Side-chain preferences of a nanobody directed at a Polaribacter HPt domain

The starting design is a 116-residue nanobody that sits against a largely helical surface of an HPt domain-containing protein from Polaribacter. All structures here are computed, and every statement about binding rests on a prediction rather than a measurement.

Target sequence: MQIENILTSEVVDLTSLKSFFSSDKDSLIQLVTVYLSDTKPRLALLKKSMDNVNYEEVRSICHFLKSSLGLMGVSCLEEITSLEKRAQNLDPEPIINERLQPITKVLDESIVEYQRILDQLQAL

Starting nanobody: QVQLQESGGGLVQAGGSLRLSCAASGNTSIISVMGWYRQAPGKEREFVAGIYDTLRLYADSVKGRFTISRDNAKNTVYLQMNSLKPEDTAVYYCAALNGLRNIIYWGQGTQVTVSS

Modelled complex:
Amino acid sequence: MQIENILTSEVVDLTSLKSFFSSDKDSLIQLVTVYLSDTKPRLALLKKSMDNVNYEEVRSICHFLKSSLGLMGVSCLEEITSLEKRAQNLDPEPIINERLQPITKVLDESIVEYQRILDQLQAL
Amino acid sequence: QVQLQESGGGLVQAGGSLRLSCAASGNTSIISVMGWYRQAPGKEREFVAGIYDTLRLYADSVKGRFTISRDNAKNTVYLQMNSLKPEDTAVYYCAALNGLRNIIYWGQGTQVTVSS
């Protein structure tokens, strides 16, 4: 299976990774590995905040994820940006929880997809 | 909207070292990744090294010999090239990626020539 076929997804937009890393397998493996290792624990913290909102933690995670979501083509950048502002402004917990639900779903889906991509890249 | 200017290329003996610099100017806040590519005569342009946040990425052919670094205050990325070999001879291009827009900005390139 060629890298071009592996870098195909209906879940994440792989355009930036393909254009910048020009099918460099080892760099792609490292980027996807870092995305997964950075995002999984942060997603767990966001889910925990749905029970009892930690405003600074939510804001900090949203701030961190903004740059990686653009590069990794994960389609919740607008939602993350809005949530960062709402957490900074100390919006009511129901508002924060309402915004967290779609974000955590998209992040979960991206993790599954990037794990598939990583497994395929490593099998080359 | 982003301009990249490379410097530091030249002629060096095999086993020698060079340090390339790439100064970014313009709207640098939109840059997600900066890095270096090279193109040897008769070959396709190939990835050499990249820096994304704290992650530093290297092509296998340069790993252990080249080191990428960034000075955020100067918006400058460096490529320290040690233990240079004749096969490292190429035009080296700085590149910057706007990941949100899927746009790559390229420098004009700097020649590195490694003689035996």

Numbering is sequential along each chain, not by an antibody scheme. The target's Phe20 is surrounded by the binder's Val33 (CDR1), Tyr37 (framework), and Ala95, Leu97 and Ile104 (CDR3). In CDR2, Tyr52, Leu55 and Leu57 converge on the target's Leu31, while the middle of CDR3 reaches Thr15, Ser16 and Leu77. All substitutions are in the binder, and each variant is compared with the parent sequence, the best design up to that point.

Changing tyrosine 52 to asparagine is predicted to make the binder worse at holding the target. The tyrosine lies against the target's Leu31, Ser68 and Leu71 and hydrogen-bonds to the Ser68 backbone, whereas asparagine only grazes Leu71. A new contact between the binder's Thr54 and the target's Phe64 does not compensate, suggesting that the ring's reach and nonpolar surface matter.

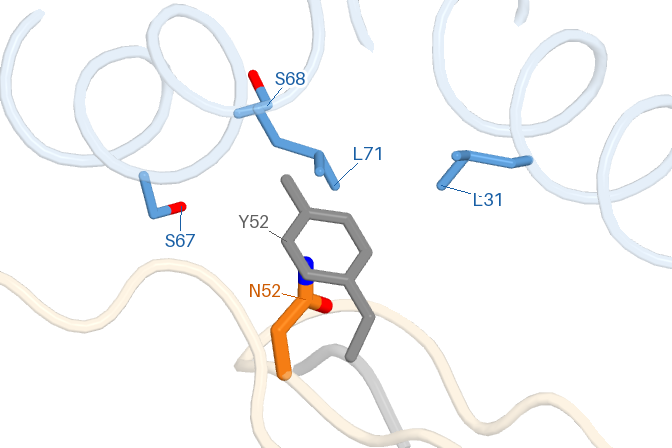
Tyrosine 52 to asparagine near Leu31, Ser68 and Leu71, with the old side chain gray, the new one orange and target residues blue. Throughout, dashed lines are the polar contacts of just the one model drawn; a bond that most other predictions lack is treated as absent in the text.

With valine 33 to phenylalanine and leucine 100 to valine together, modelled binding moves downward. Position 33 keeps the target's Phe20 but trades Leu71 for Phe21, and the shorter Val100 nearly loses Leu77. Either change could be responsible.

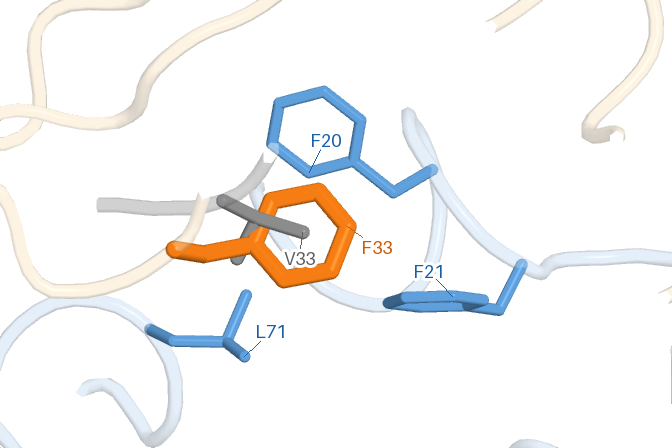
Valine 33 to phenylalanine beside the target's Phe20, Phe21 and Leu71.

Substituting alanine 96 to proline gives a much lower predicted affinity, and the complex can no longer be modelled reliably. Ala96 has no steady target contact, so the effect is probably indirect: proline may distort the backbone at the base of CDR3.

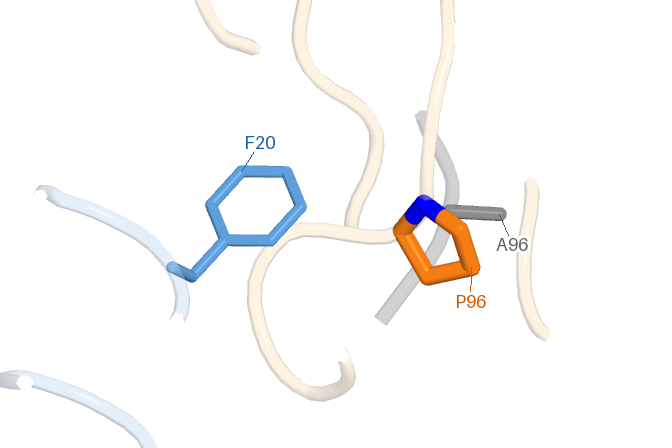
Alanine 96 to proline, overlaid on the parent's pose, with the target's Phe20.

According to the prediction, valine 33 to tryptophan makes the binder far worse at holding the target. Valine fits against the target's Phe20 and Leu71, but tryptophan yields no trustworthy arrangement. Both aromatic replacements accompany a decline, consistent with limited room.

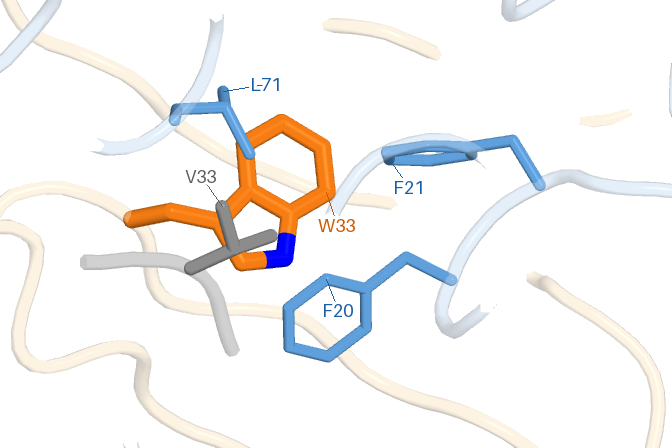
Valine 33 to tryptophan with the target's Phe20, Phe21 and Leu71.

After tyrosine 58 to proline, modelled binding moves upward, and this variant becomes the parent sequence. Either residue at this CDR2 position only skims the target, near Ser27. The gains lie elsewhere: the binder's Val33 reaches Phe21, and its Tyr37 adds hydrogen bonds to Ser22 and the Ser19 backbone. Proline may stiffen the chain in a way that seats these residues better.

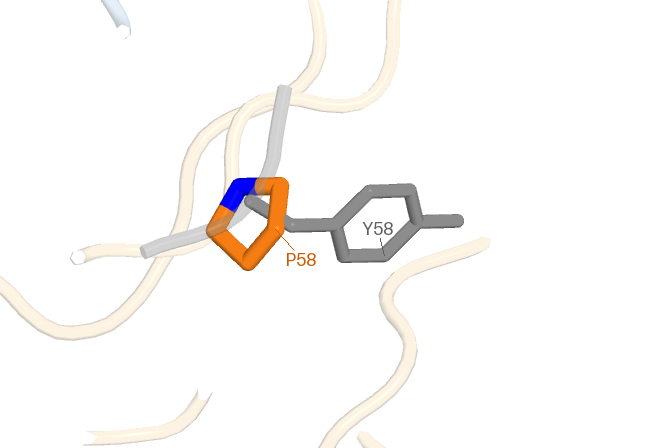
Tyrosine 58 to proline, with no target residue near enough to draw.

Leucine 100 to proline increases predicted affinity and is carried forward. Leucine rests on the target's Leu77; proline keeps that contact and adds Gly70. Its compact ring plausibly suits a helix surface left open by glycine, and may also steady CDR3.

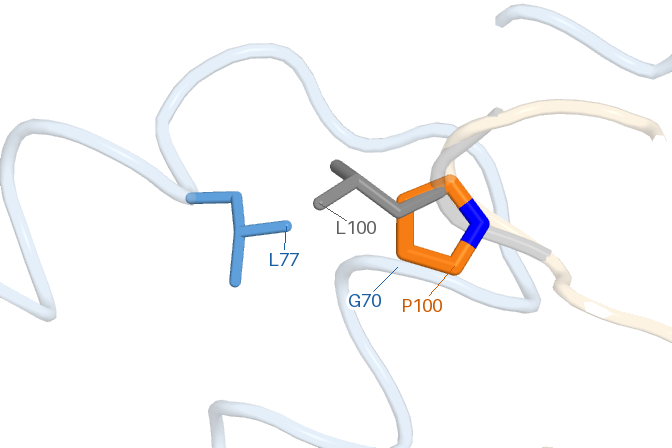
Leucine 100 to proline beside the target's Gly70 and Leu77.

Glycine 99 to methionine is expected to leave the binder far worse at holding the target. Methionine reaches the target's Gly70 and Leu71, but the backbone hydrogen bond from position 99 to Ser16 disappears. The binder's Leu97 also leaves Ser16, and Pro100 leaves Gly70 and Leu77. The added side chain appears to rearrange the loop.

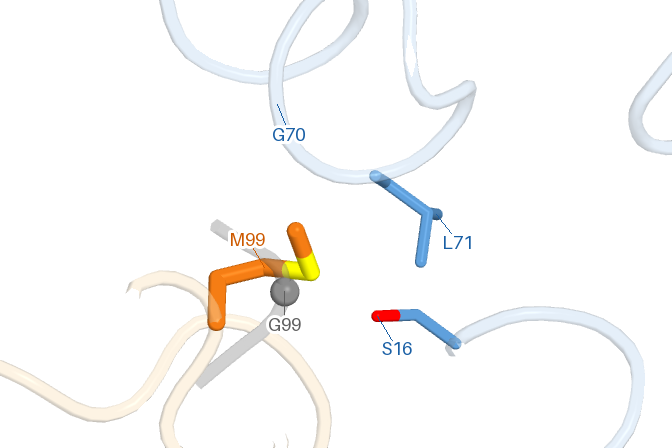
Glycine 99 to methionine with the target's Ser16, Gly70 and Leu71.

With serine 32 to leucine and asparagine 98 to valine, modelled binding moves neither up nor down, and the parent is retained. Leu32 brings a previously unengaged CDR1 position onto the target's Ser67 and Gly70, while position 98 gives up a faint contact with Ser16. The binder's Asn102 gains a hydrogen bond to the Gly70 backbone, but Gly99 and Pro100 lose their contacts. Gains and losses seem to cancel.

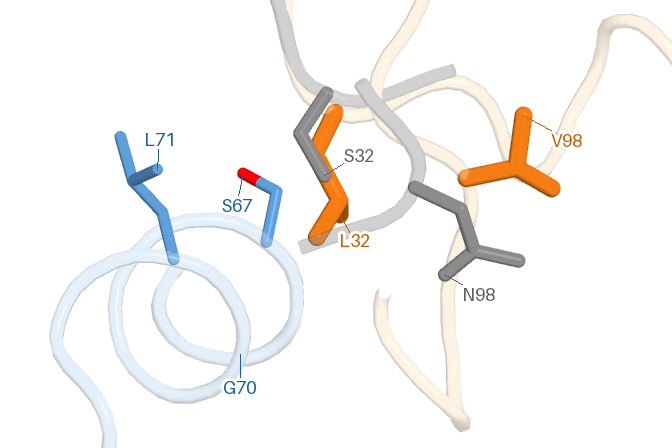
Serine 32 to leucine and asparagine 98 to valine, with the target's Ser67, Gly70 and Leu71.

Combining methionine 34 to isoleucine with arginine 56 to glutamate increases predicted affinity, and both enter the parent sequence. Before and after, these positions only brush the target's Phe20 and Gln30, respectively. In the binder's framework, Phe47 gains Phe20, and Asp60 gains contact with Asp26 and a backbone hydrogen bond to Asp24, although the hydrogen bonds from Tyr37 to Ser22 and Asn102 to Ser16 are lost. This suggests a small reseating, attributable to neither substitution alone.

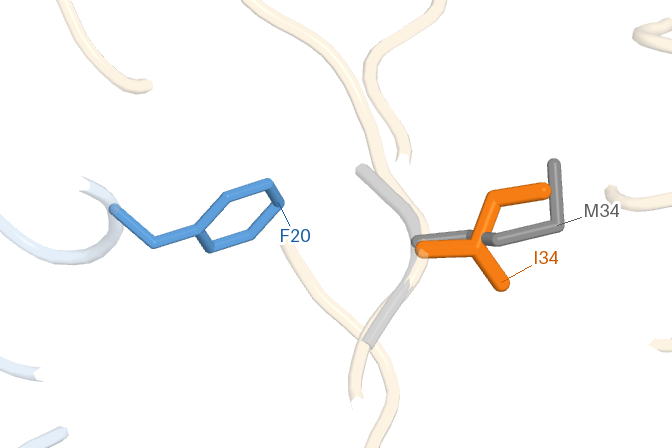
Methionine 34 to isoleucine beside the target's Phe20.

According to the prediction, isoleucine 104 to threonine greatly weakens the binder's hold. Isoleucine covers the target's Ser19 and Phe20, whereas threonine retains only Phe20. The binder's Asn102 also shifts from Thr15 and Ser19 to Ser16. A smaller, more polar residue probably covers this edge of the aromatic patch poorly.

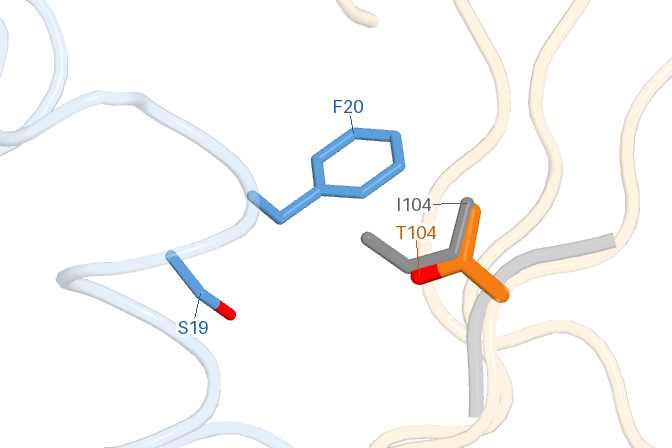
Isoleucine 104 to threonine with the target's Ser19 and Phe20.

After alanine 95 to lysine, modelled binding stays about level, and alanine is kept. Lysine preserves the contact with the target's Phe20 and adds a hydrogen bond to the Ser19 backbone, while the binder's Tyr37 regains Ser22. The apparent price is that Ile104 loses Ser19, Asn102 loses Thr15 and Leu55 loses Gln30.

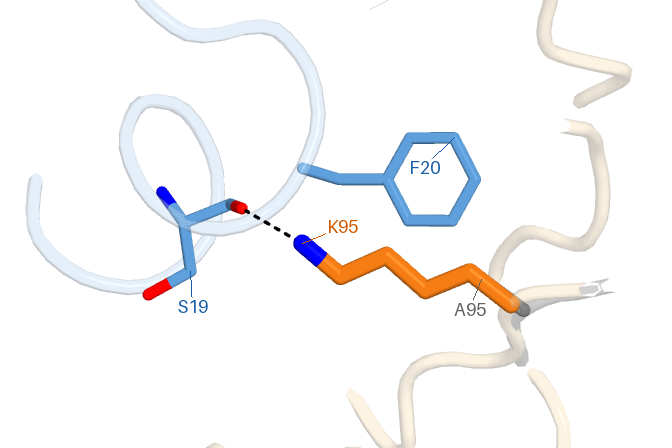
Alanine 95 to lysine with the target's Ser19 and Phe20.

Alanine 95 to tryptophan sharply decreases predicted affinity, leaving the docking uncertain. Since alanine and lysine both fit against the target's Phe20, the likely obstacle is rigid bulk: a flexible chain can bend aside where an indole ring cannot.

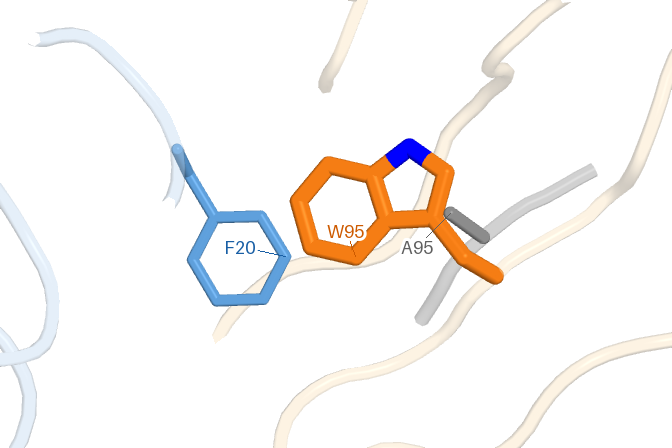
Alanine 95 to tryptophan beside the target's Phe20.

Leucine 57 to threonine is predicted to make the binder much worse at holding the target, with no dependable model of the complex. Leucine nestles among the target's Phe21, Ser27, Gln30 and Leu31. Threonine is probably too short and polar to fill that space.

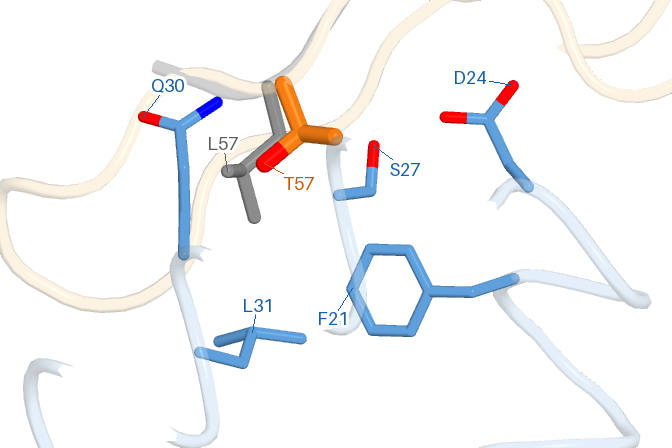
Leucine 57 to threonine, overlaid on the parent's pose, with the target's Phe21, Asp24, Ser27, Gln30 and Leu31.

With valine 33 to isoleucine and leucine 57 to tyrosine, modelled binding moves steeply downward and the binder's placement becomes unclear. Both substitutions enlarge residues that already touch the target's Phe21, so crowding is plausible, though their effects cannot be separated.

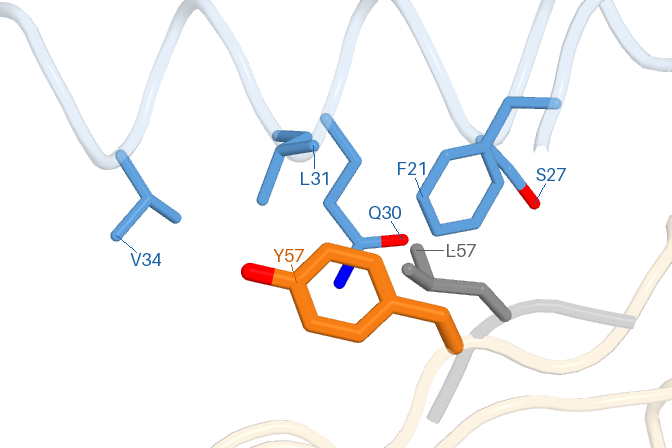
Leucine 57 to tyrosine with the target's Phe21, Ser27, Gln30, Leu31 and Val34.

Pairing isoleucine 34 to leucine with isoleucine 104 to arginine decreases predicted affinity by a wide margin. Position 34 loses its slight touch on the target's Phe20, and Arg104 keeps Phe20 but loses Ser19. The binder's Tyr37 also loses its hydrogen bond to Ser19, and Leu97 leaves Ser16. The resemblance to the threonine variant suggests that position 104 prefers a nonpolar residue, although Leu34 may contribute.

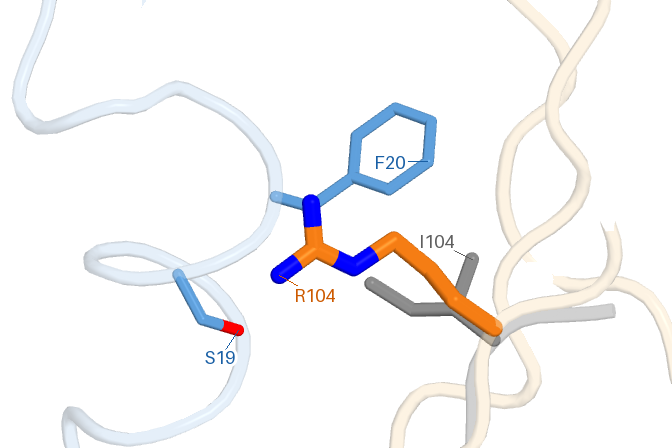
Isoleucine 104 to arginine with the target's Ser19 and Phe20.

According to the prediction, asparagine 102 to lysine makes the binder no better or worse at holding the target, so asparagine stays. Both residues touch the target's Thr15, and lysine exchanges a hydrogen bond to Ser19 for a salt bridge with Asp13. The two polar interactions appear to be of similar value.

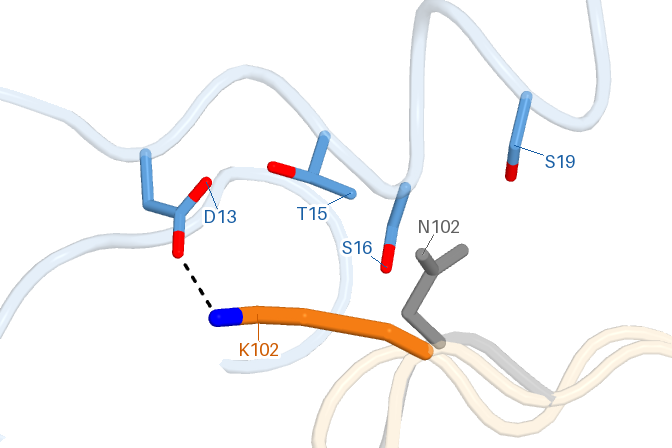
Asparagine 102 to lysine with the target's Asp13, Thr15, Ser16 and Ser19.

After leucine 55 to tryptophan and alanine 96 to asparagine, modelled binding falls far below that of the parent, and no convincing complex emerges. Leu55 ordinarily lies against the target's Gln30, Leu31 and Val34, while Ala96 only grazes Phe20. Tryptophan may crowd the helix, but position 96 has already proved sensitive to proline, and either substitution could be the cause.

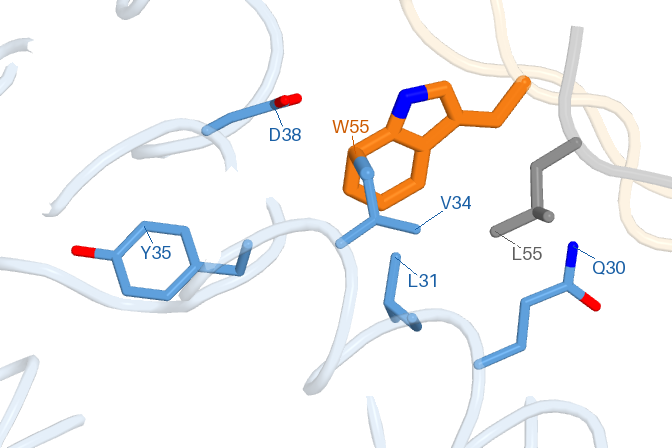
Leucine 55 to tryptophan with the target's Gln30, Leu31, Val34, Tyr35 and Asp38.

The best design therefore carries methionine 34 to isoleucine, arginine 56 to glutamate, tyrosine 58 to proline and leucine 100 to proline. It is predicted to bind far better than the start, through a confidently modelled interface.

Final nanobody: QVQLQESGGGLVQAGGSLRLSCAASGNTSIISVIGWYRQAPGKEREFVAGIYDTLELPADSVKGRFTISRDNAKNTVYLQMNSLKPEDTAVYYCAALNGPRNIIYWGQGTQVTVSS

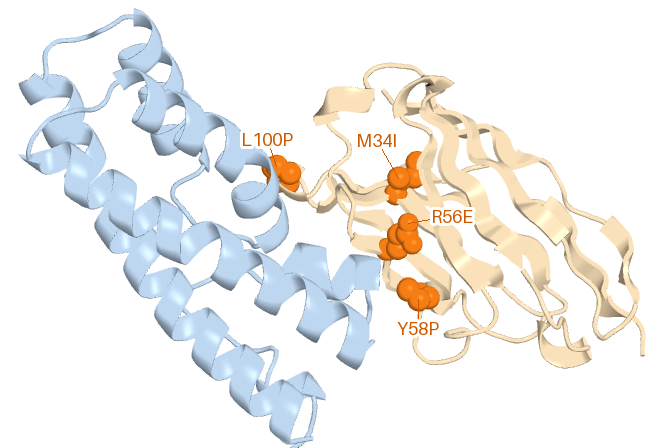
The final complex, with the target pale blue, the binder pale orange and side chains that differ from the start as orange spheres.

The predictions favor a binder that closely covers the target's Phe20, Phe21, Leu31 and Leu71 with mostly nonpolar side chains. Val33, Leu55, Leu57 and Ile104 supply moderate aliphatic bulk, Tyr52 combines a ring with a backbone-directed hydrogen bond, and the framework's Tyr37 and Phe47 flank Phe20. In CDR3, the preferred residues are alanine at 96, glycine at 99 and proline at 100, while positions 95 and 102 accept lysine without gain. At the rim, the binder's Lys63 forms a salt bridge with the target's Asp26, although Asp60 remains near the like charges of Asp24 and Asp26. The models disfavor tryptophan at 33 or 95, smaller polar residues at 52, 57 or 104, proline at 96 and methionine at 99. Predicted improvement comes instead from the margins of the interface, with the nonpolar core left intact.